Recognition of an actinomycete ferredoxin by an antibody Fv

The target is a ferredoxin from Actinomycetes, and the binder is an antibody Fv.

Target sequence: MRPHVDPTRCRGYGVCHEIADRHFATDDWGLAWATNGPSYSADRTAVDAAIAACPFDAIRWIDTADQDRNRSD

Starting design: VH: EVQLVESGGGLVQPKGSLKLSCAASGFTFSDYAMNWVRQAPGKGLEWVARILKKSNSYATYYADSVKDRFTISRDDSQSMLYLQMNNLKTEDTAMYYCVRRPLIYVNGMYVFYLDYWGQGTLVTVSA VL: DIQMTQSTSSLSASLGDRVTISCRASQDIFDFLNWYQQKPDGTVKVLIYYTDNLQSGVPSRFSGSGSGTDYSLTISNLEQEDIATYFCQQSMRIRMTFGGGTKLEIK

A model of the two together, with the target as the first chain:
Amino acid sequence: MRPHVDPTRCRGYGVCHEIADRHFATDDWGLAWATNGPSYSADRTAVDAAIAACPFDAIRWIDTADQDRNRSD
Amino acid sequence: EVQLVESGGGLVQPKGSLKLSCAASGFTFSDYAMNWVRQAPGKGLEWVARILKKSNSYATYYADSVKDRFTISRDDSQSMLYLQMNNLKTEDTAMYYCVRRPLIYVNGMYVFYLDYWGQGTLVTVSA
Amino acid sequence: DIQMTQSTSSLSASLGDRVTISCRASQDIFDFLNWYQQKPDGTVKVLIYYTDNLQSGVPSRFSGSGSGTDYSLTISNLEQEDIATYFCQQSMRIRMTFGGGTKLEIK
């Protein structure tokens, strides 16, 4: 299980980076992506706080297989 | 009492450099993201730059009009915000404000706004 | 960048009047809209954040409303101290932008 930012929902608010900086990065526009920390199970509280804070519901937990399946069109 | 006091403005020629300072007091400076906002004479407000907290690795953001020419920085031990301005242009003539930006929780939402502003320091870029 | 438009640049009203200042965003900003007051001496303070939340210490005659792309600041029972320029500002994007300002004068 790992965090994932849905690029179709993210609008560049940037709150996920401010709440969980080890798990999310933003570009110059504030559009976010998940970064791989050493162990995100140890940081689950921070990721769950970022999920709750995102006003666009852009962040969720996925596994590696779900990540590949979500690319399927 | 929150206070933000800017300094370092003045008259400078095009392509020159200037460094602005902002002394903060009355709050825990290291707990806040900080911004510079400017206003050209007779014009509106324009956001210039932001620097985040240490917990956000001091991430910085810039308006396109100043990117690669201006550098925002902070010294949390001295409660100081800075703006290094290089390769100045006449378009950079403005009052420069030091501005505090909290992150607050309201109505089930985390929101950003610019809650305290300094009095500003004037930068004039003229041949 | 999100463009913020205040179509009225200057506005004149009488003491005791109710005035409304409009602000339009170039796209939906999801209520992430703030209002600032700049006094003639150049001092700036926040009035309203997140569309309709009044900052502590701001008189209750100020109120905000709107949604989507269209937002308003209303001042009821206008007072002399309300002579100022008013700016809207979107905070949905990291690259925040301001409206051009509405200068309020009291005749």

The site combines helical residues (Val15, His17, Glu18, Ile19, Ala53), strand residues (including Thr26 and Gly30) and loops bearing Arg11 to Gly14, Asp21, Arg22, Asp28, Trp29, Pro55 and Phe56. Binder residues are marked VH or VL and numbered sequentially along each chain; unmarked residues belong to the target.

All structures are computed, and every reported effect rests on a predicted score for the interface, not on measurement. Each design is made from, and compared with, the best design so far.

Design 1. VL D52S with VL R93L leaves the score essentially unchanged. Position 52, in CDR-L2, makes no lasting contact with either side chain. In CDR-L3, leucine gives up arginine's hydrogen bond to the Arg11 backbone and only grazes Arg11 and Gly12, suggesting that this bond is dispensable. Neither edit is kept.

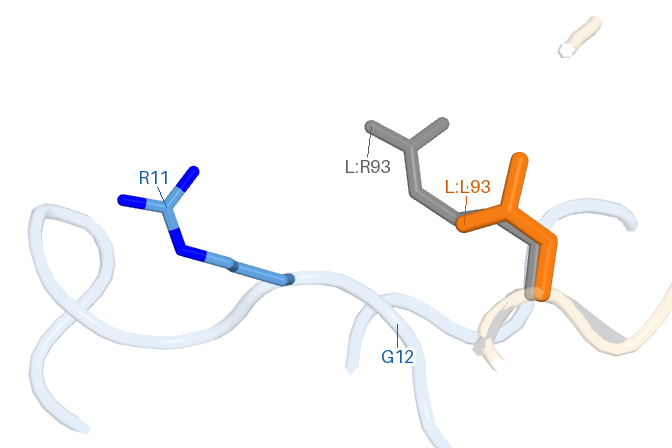
VL R93L beside Arg11 and Gly12, with the old side chain gray, the new one orange and target residues blue. Each close-up shows one of several predicted models, with close polar atoms joined by dashes; only those that persist from model to model count as bonds in the text.

Design 2. With VH N56Y, the modelled interface deteriorates sharply. The CDR-H2 asparagine rests against Glu18, whereas the tyrosine variant cannot be placed reliably on the target. A large ring may not fit here, and the edit is dropped.

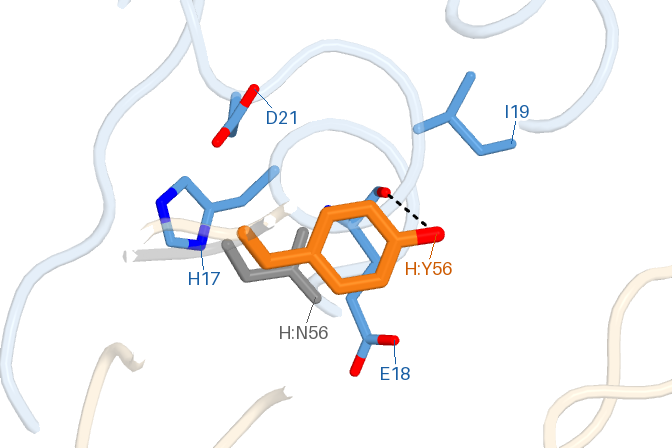
VH N56Y with His17, Glu18, Ile19 and Asp21.

Design 3. VH Y110W scores level with the starting design and is not retained. Tryptophan preserves this CDR-H3 position's backbone hydrogen bond to Tyr13 and its contact with Val15 and Ala53, but loses Ile19. The nonpolar patch apparently accepts either ring.

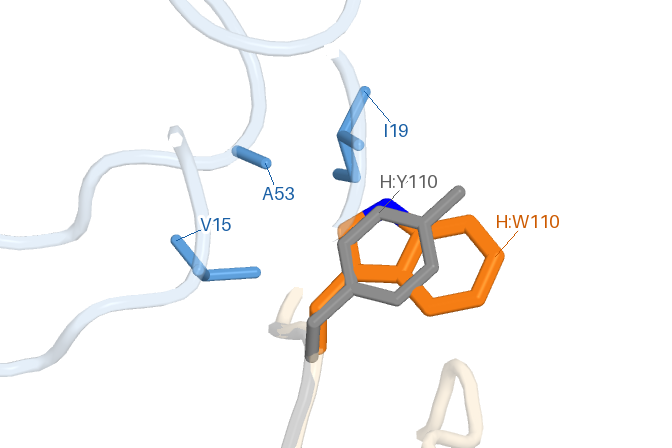
VH Y110W with Val15, Ile19 and Ala53.

Design 4. VH S57Y is inferior by the score. The CDR-H2 serine has no persistent partner, and tyrosine merely brushes Asp21 and Arg22. An aromatic ring probably offers little to this charged loop, so serine stays.

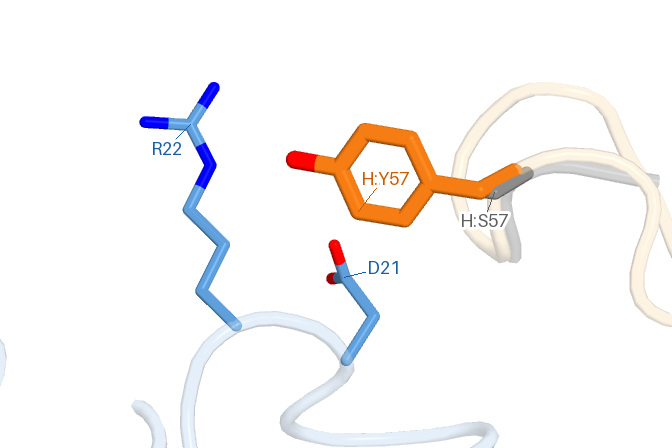
VH S57Y near Asp21 and Arg22.

Design 5. Together, VH S57R and VH M109R are predicted to strengthen binding. VH Arg57 forms a salt bridge with Asp21 and a hydrogen bond to its backbone, neither of which serine made. VH Arg109, in CDR-H3, lies against Pro55 as methionine did. Charge pairing is a plausible cause, although the edits are not separated. Both are carried forward.

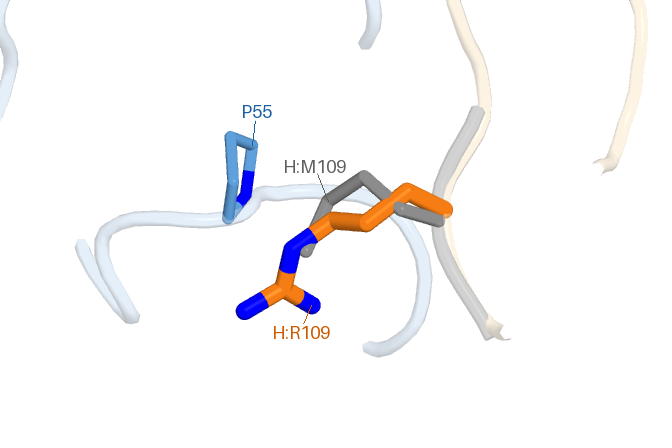
VH M109R beside Pro55.

Design 6. VH S55H with VH F112Y makes no appreciable difference to the prediction. In CDR-H2, serine skims Asp21, and histidine only skims Glu18, Ile19 and Asp21. In CDR-H3, tyrosine adds hydrogen bonds to the Tyr13 and Val15 backbone but loses phenylalanine's packing against Val15, while VH Asn56 loses its packing against Glu18. Gains and losses may cancel, and the pair is set aside.

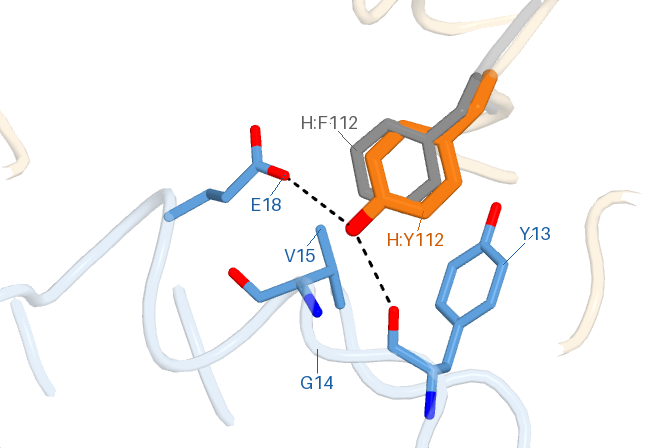
VH F112Y with Tyr13, Gly14, Val15 and Glu18.

Design 7. VH S55H with VH N56G comes out ahead in the prediction. Histidine now lies against Asp21 and hydrogen-bonds to it and to the Ile19 backbone. Asparagine's contacts with His17 and Glu18 give way to hydrogen bonds from the glycine backbone to His17 and Asp21. Glycine may let the loop settle closer, since histidine made only slight contact in design 6.

Elsewhere, VL Ile94 gains a backbone hydrogen bond with Gly12, VH Arg57 loses its salt bridge, and VL Arg95 loses its bond to the Asp28 backbone. Both edits join the best design so far.

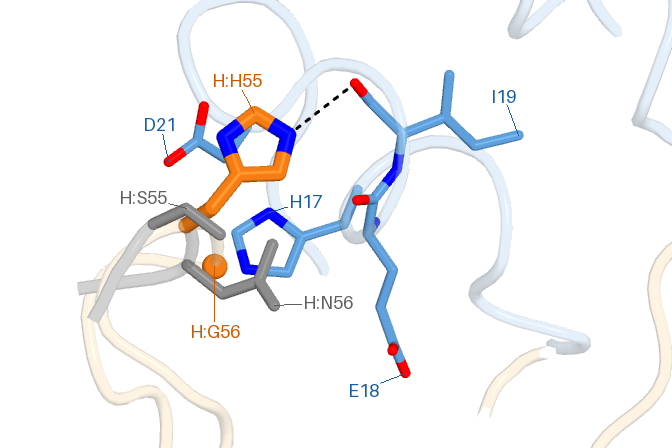
VH N56G and VH S55H with His17, Glu18, Ile19 and Asp21.

Design 8. VH L52F with VL S91N scores far below design 7. The CDR-H2 leucine touches Glu18, and phenylalanine extends to His17 as well. VH Lys53 gains a salt bridge with Glu18, but VH His55 loses Ile19 and its packing against Asp21, and VH Phe112 loses Glu18. At VL 91, in CDR-L3, asparagine grazes Tyr13 as serine did. The ring may displace its neighbours, though its effect is not isolated. Both edits are discarded.

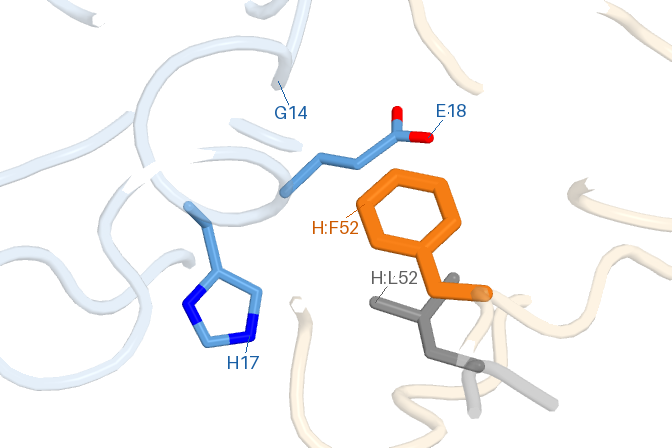
VH L52F with Gly14, His17 and Glu18.

Design 9. VL I94Y with VL R95P is predicted to weaken binding greatly. Beforehand, isoleucine shares a backbone hydrogen bond with Gly12 and covers Gly14 and Gly30, while arginine leans on Trp29. The variant has no dependable binding geometry. Tyrosine's bulk or proline's constrained backbone could disrupt CDR-L3, and neither is kept.

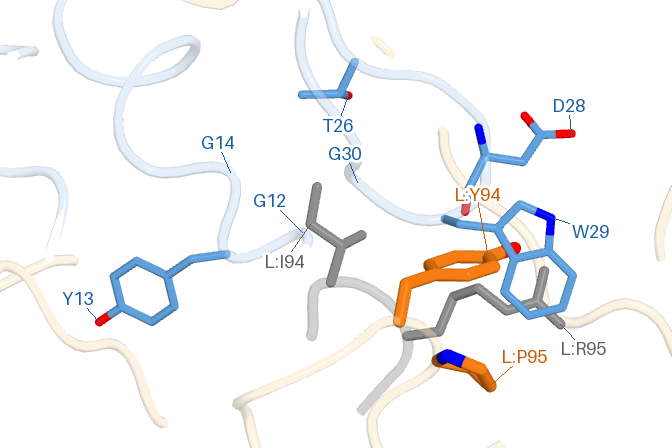
VL I94Y and VL R95P, overlaid on the earlier design's pose, with Gly12 to Gly14, Trp29 and Gly30.

Design 10. On combining VH Y110F and VH F112M, the modelled interface deteriorates. VH Phe110 retains tyrosine's contacts. Methionine keeps Tyr13 and Val15 but loses Glu18, which VH Leu103 now touches, and VH His55 loses its packing against Asp21. A flexible chain may fill position 112 less well than a ring, although either edit could contribute. Design 7 stands.

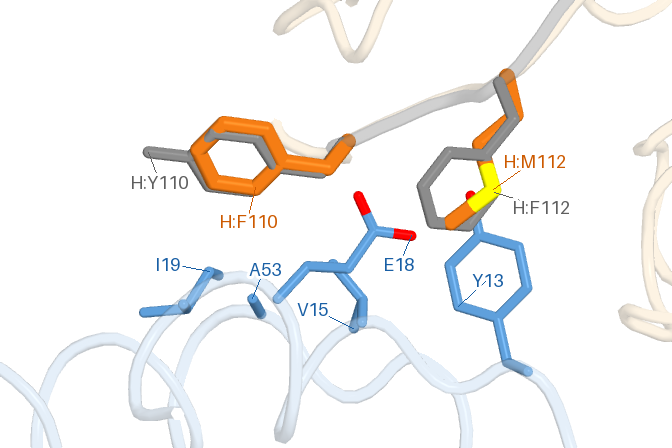
VH Y110F and VH F112M with Tyr13, Val15, Glu18, Ile19 and Ala53.

Design 11. VL S91R is superior by the score. Serine scarcely reaches Tyr13, whereas arginine hydrogen-bonds to its backbone, and VL Ile94 gains contact with Trp29. Length probably matters, since the shorter asparagine of design 8 made no such bond. This becomes the best design so far.

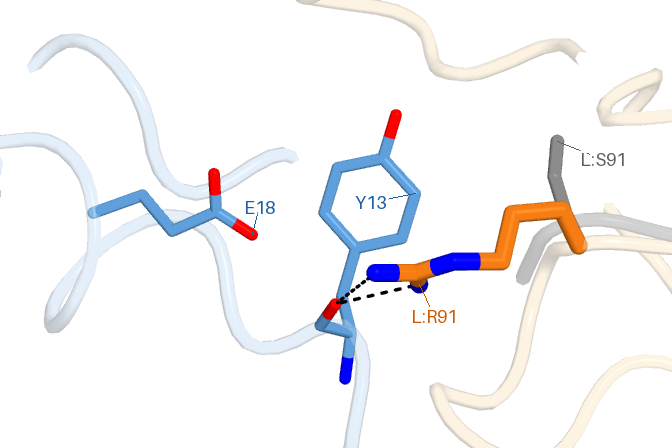
VL S91R with Tyr13 and Glu18.

Design 12. VH L52R with VH R57K comes out behind in the prediction. Where leucine simply touched Glu18, arginine forms a salt bridge with it and hydrogen-bonds to His17. However, VH His55 loses its bonds to the Glu18 and Ile19 backbone, VH Gly56 loses its bond to His17, and lysine abandons position 57's contact with Asp21. These losses appear to outweigh the new charge pair, and neither edit is adopted.

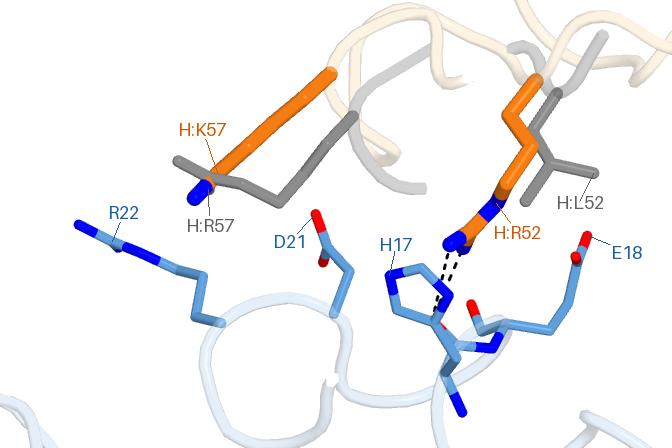
VH L52R and VH R57K with His17, Glu18, Asp21 and Arg22.

Design 13. VL I94V scores about the same as design 11. Valine preserves the backbone bond with Gly12 and the contact with Trp29 and Gly30, so isoleucine's extra carbon seems unimportant. Isoleucine stays.

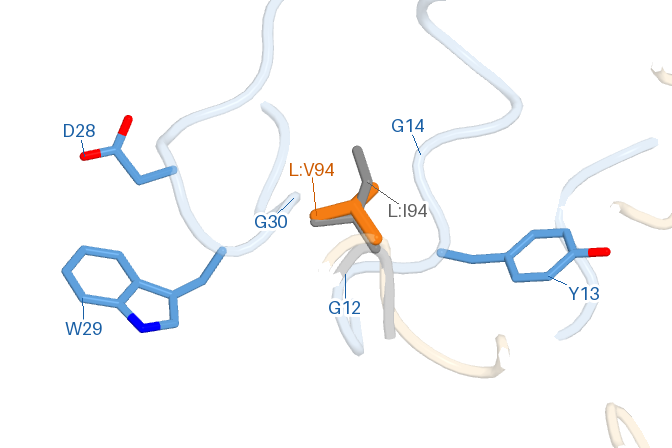
VL I94V with Gly12 to Gly14, Trp29 and Gly30.

Design 14. VH F112Y with VL R93N leaves the modelled interface neither better nor worse. Tyrosine maintains contact with Tyr13, Val15 and Glu18 and adds a hydrogen bond to Glu18. Asparagine trades arginine's bond to the Arg11 backbone for contact with Gly12. The pair is not carried forward.

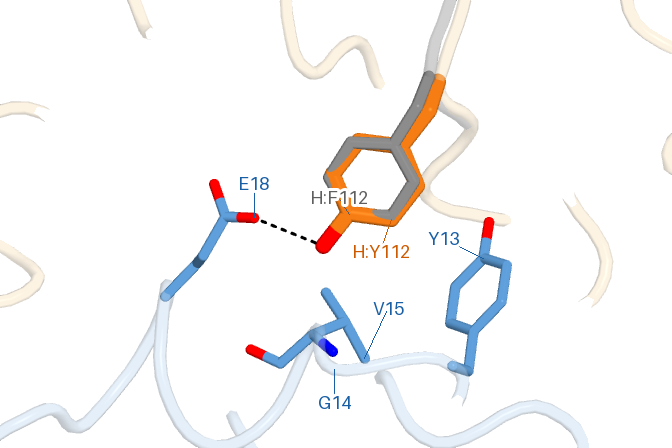
VH F112Y with Tyr13, Gly14, Val15 and Glu18.

Design 15. VH L52R with VH R109S is markedly inferior by the score. VH Arg52 again engages His17 and Glu18, and VH His55 and VH Gly56 lose the same bonds as in design 12. Serine also forfeits the contact with Pro55. The steeper decline suggests that a long side chain is useful at 109, though this edit is not tested alone. Both are dropped.

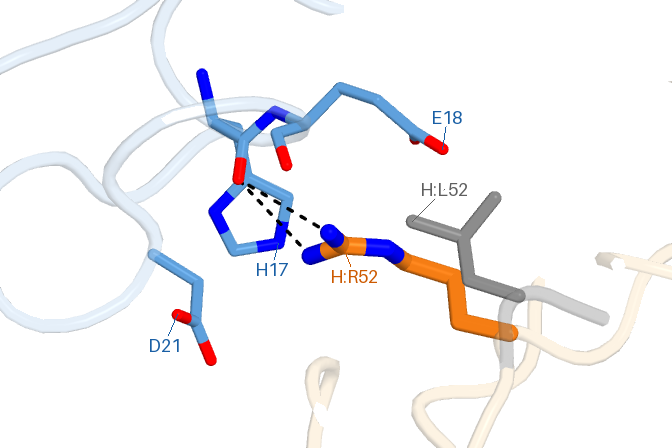
VH L52R with His17, Glu18 and Asp21.

Design 16. VL R93N alone has no clear effect on the score and is not kept. Contact with Gly12 again replaces the bond to Arg11. Set beside design 14, this implies that the added hydroxyl of VH F112Y is also roughly neutral.

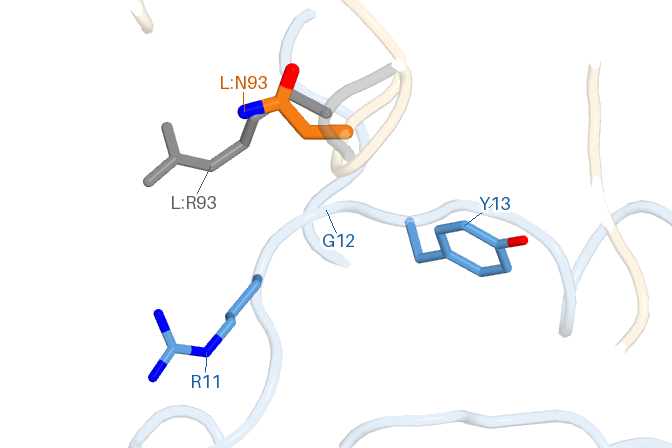
VL R93N with Arg11, Gly12 and Tyr13.

Design 17. VH G56A is predicted to weaken binding. Glycine's backbone bonds to His17 and Asp21 give way to glancing contact, and VH His55 loses its bond to the Glu18 backbone. VH Arg57 regains its salt bridge with Asp21, without rescuing the design. Even a methyl group seems to hinder the loop's approach or its preferred conformation, so glycine remains.

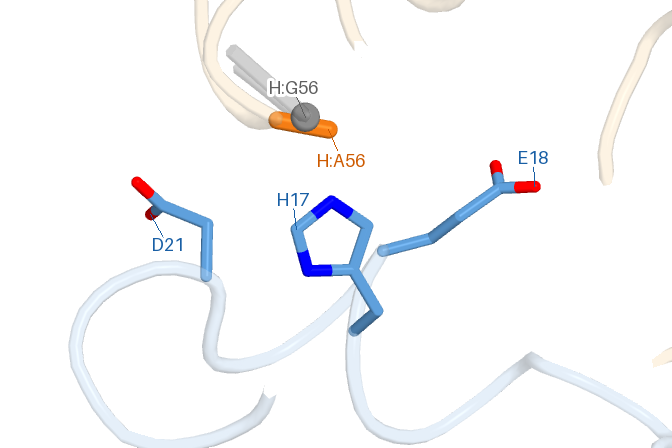
VH G56A with His17, Glu18 and Asp21.

The best design overall is design 11, carrying VH S55H, N56G, S57R and M109R together with VL S91R. It scores far above the starting design, and its predicted interface is moderately confident.

Final design: VH: EVQLVESGGGLVQPKGSLKLSCAASGFTFSDYAMNWVRQAPGKGLEWVARILKKHGRYATYYADSVKDRFTISRDDSQSMLYLQMNNLKTEDTAMYYCVRRPLIYVNGRYVFYLDYWGQGTLVTVSA VL: DIQMTQSTSSLSASLGDRVTISCRASQDIFDFLNWYQQKPDGTVKVLIYYTDNLQSGVPSRFSGSGSGTDYSLTISNLEQEDIATYFCQQRMRIRMTFGGGTKLEIK

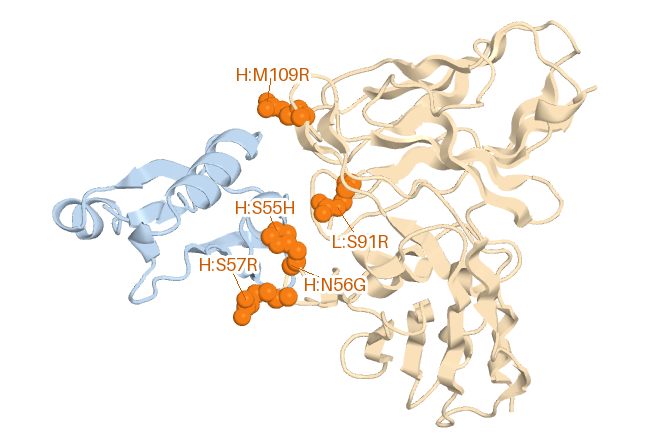
The final complex, with the target pale blue, the binder pale orange and side chains that differ from the start as orange spheres.

Against this target, the predictions favor close backbone recognition from His17 to Asp21, with glycine at VH 56, histidine at VH 55, arginine at VH 57 and a modest leucine at VH 52. They favor aromatic rings at VH 110 and 112 over the surface around Val15, a long side chain at VH 109 against Pro55, and arginine at VL 91 to reach the Tyr13 backbone. VL 94 accepts isoleucine or valine, and VL 93 tolerates varied chemistry.

Several unedited residues also support the modelled interface. VH Arg101 and VH Lys67 pair with Glu18 and Asp28, VH Tyr61 hydrogen-bonds to Thr26, and VL Phe30, Phe32 and Met92 together cover Tyr13, Pro55 and Phe56.

The predictions disfavor alanine or tyrosine in place of glycine or asparagine at VH 56, respectively, and tyrosine at VH 57. On the evidence of paired edits, they also disfavor larger residues at VH 52 and tyrosine with proline at VL 94 and 95. An added salt bridge is not favored when it comes at the expense of the backbone hydrogen bonds around CDR-H2.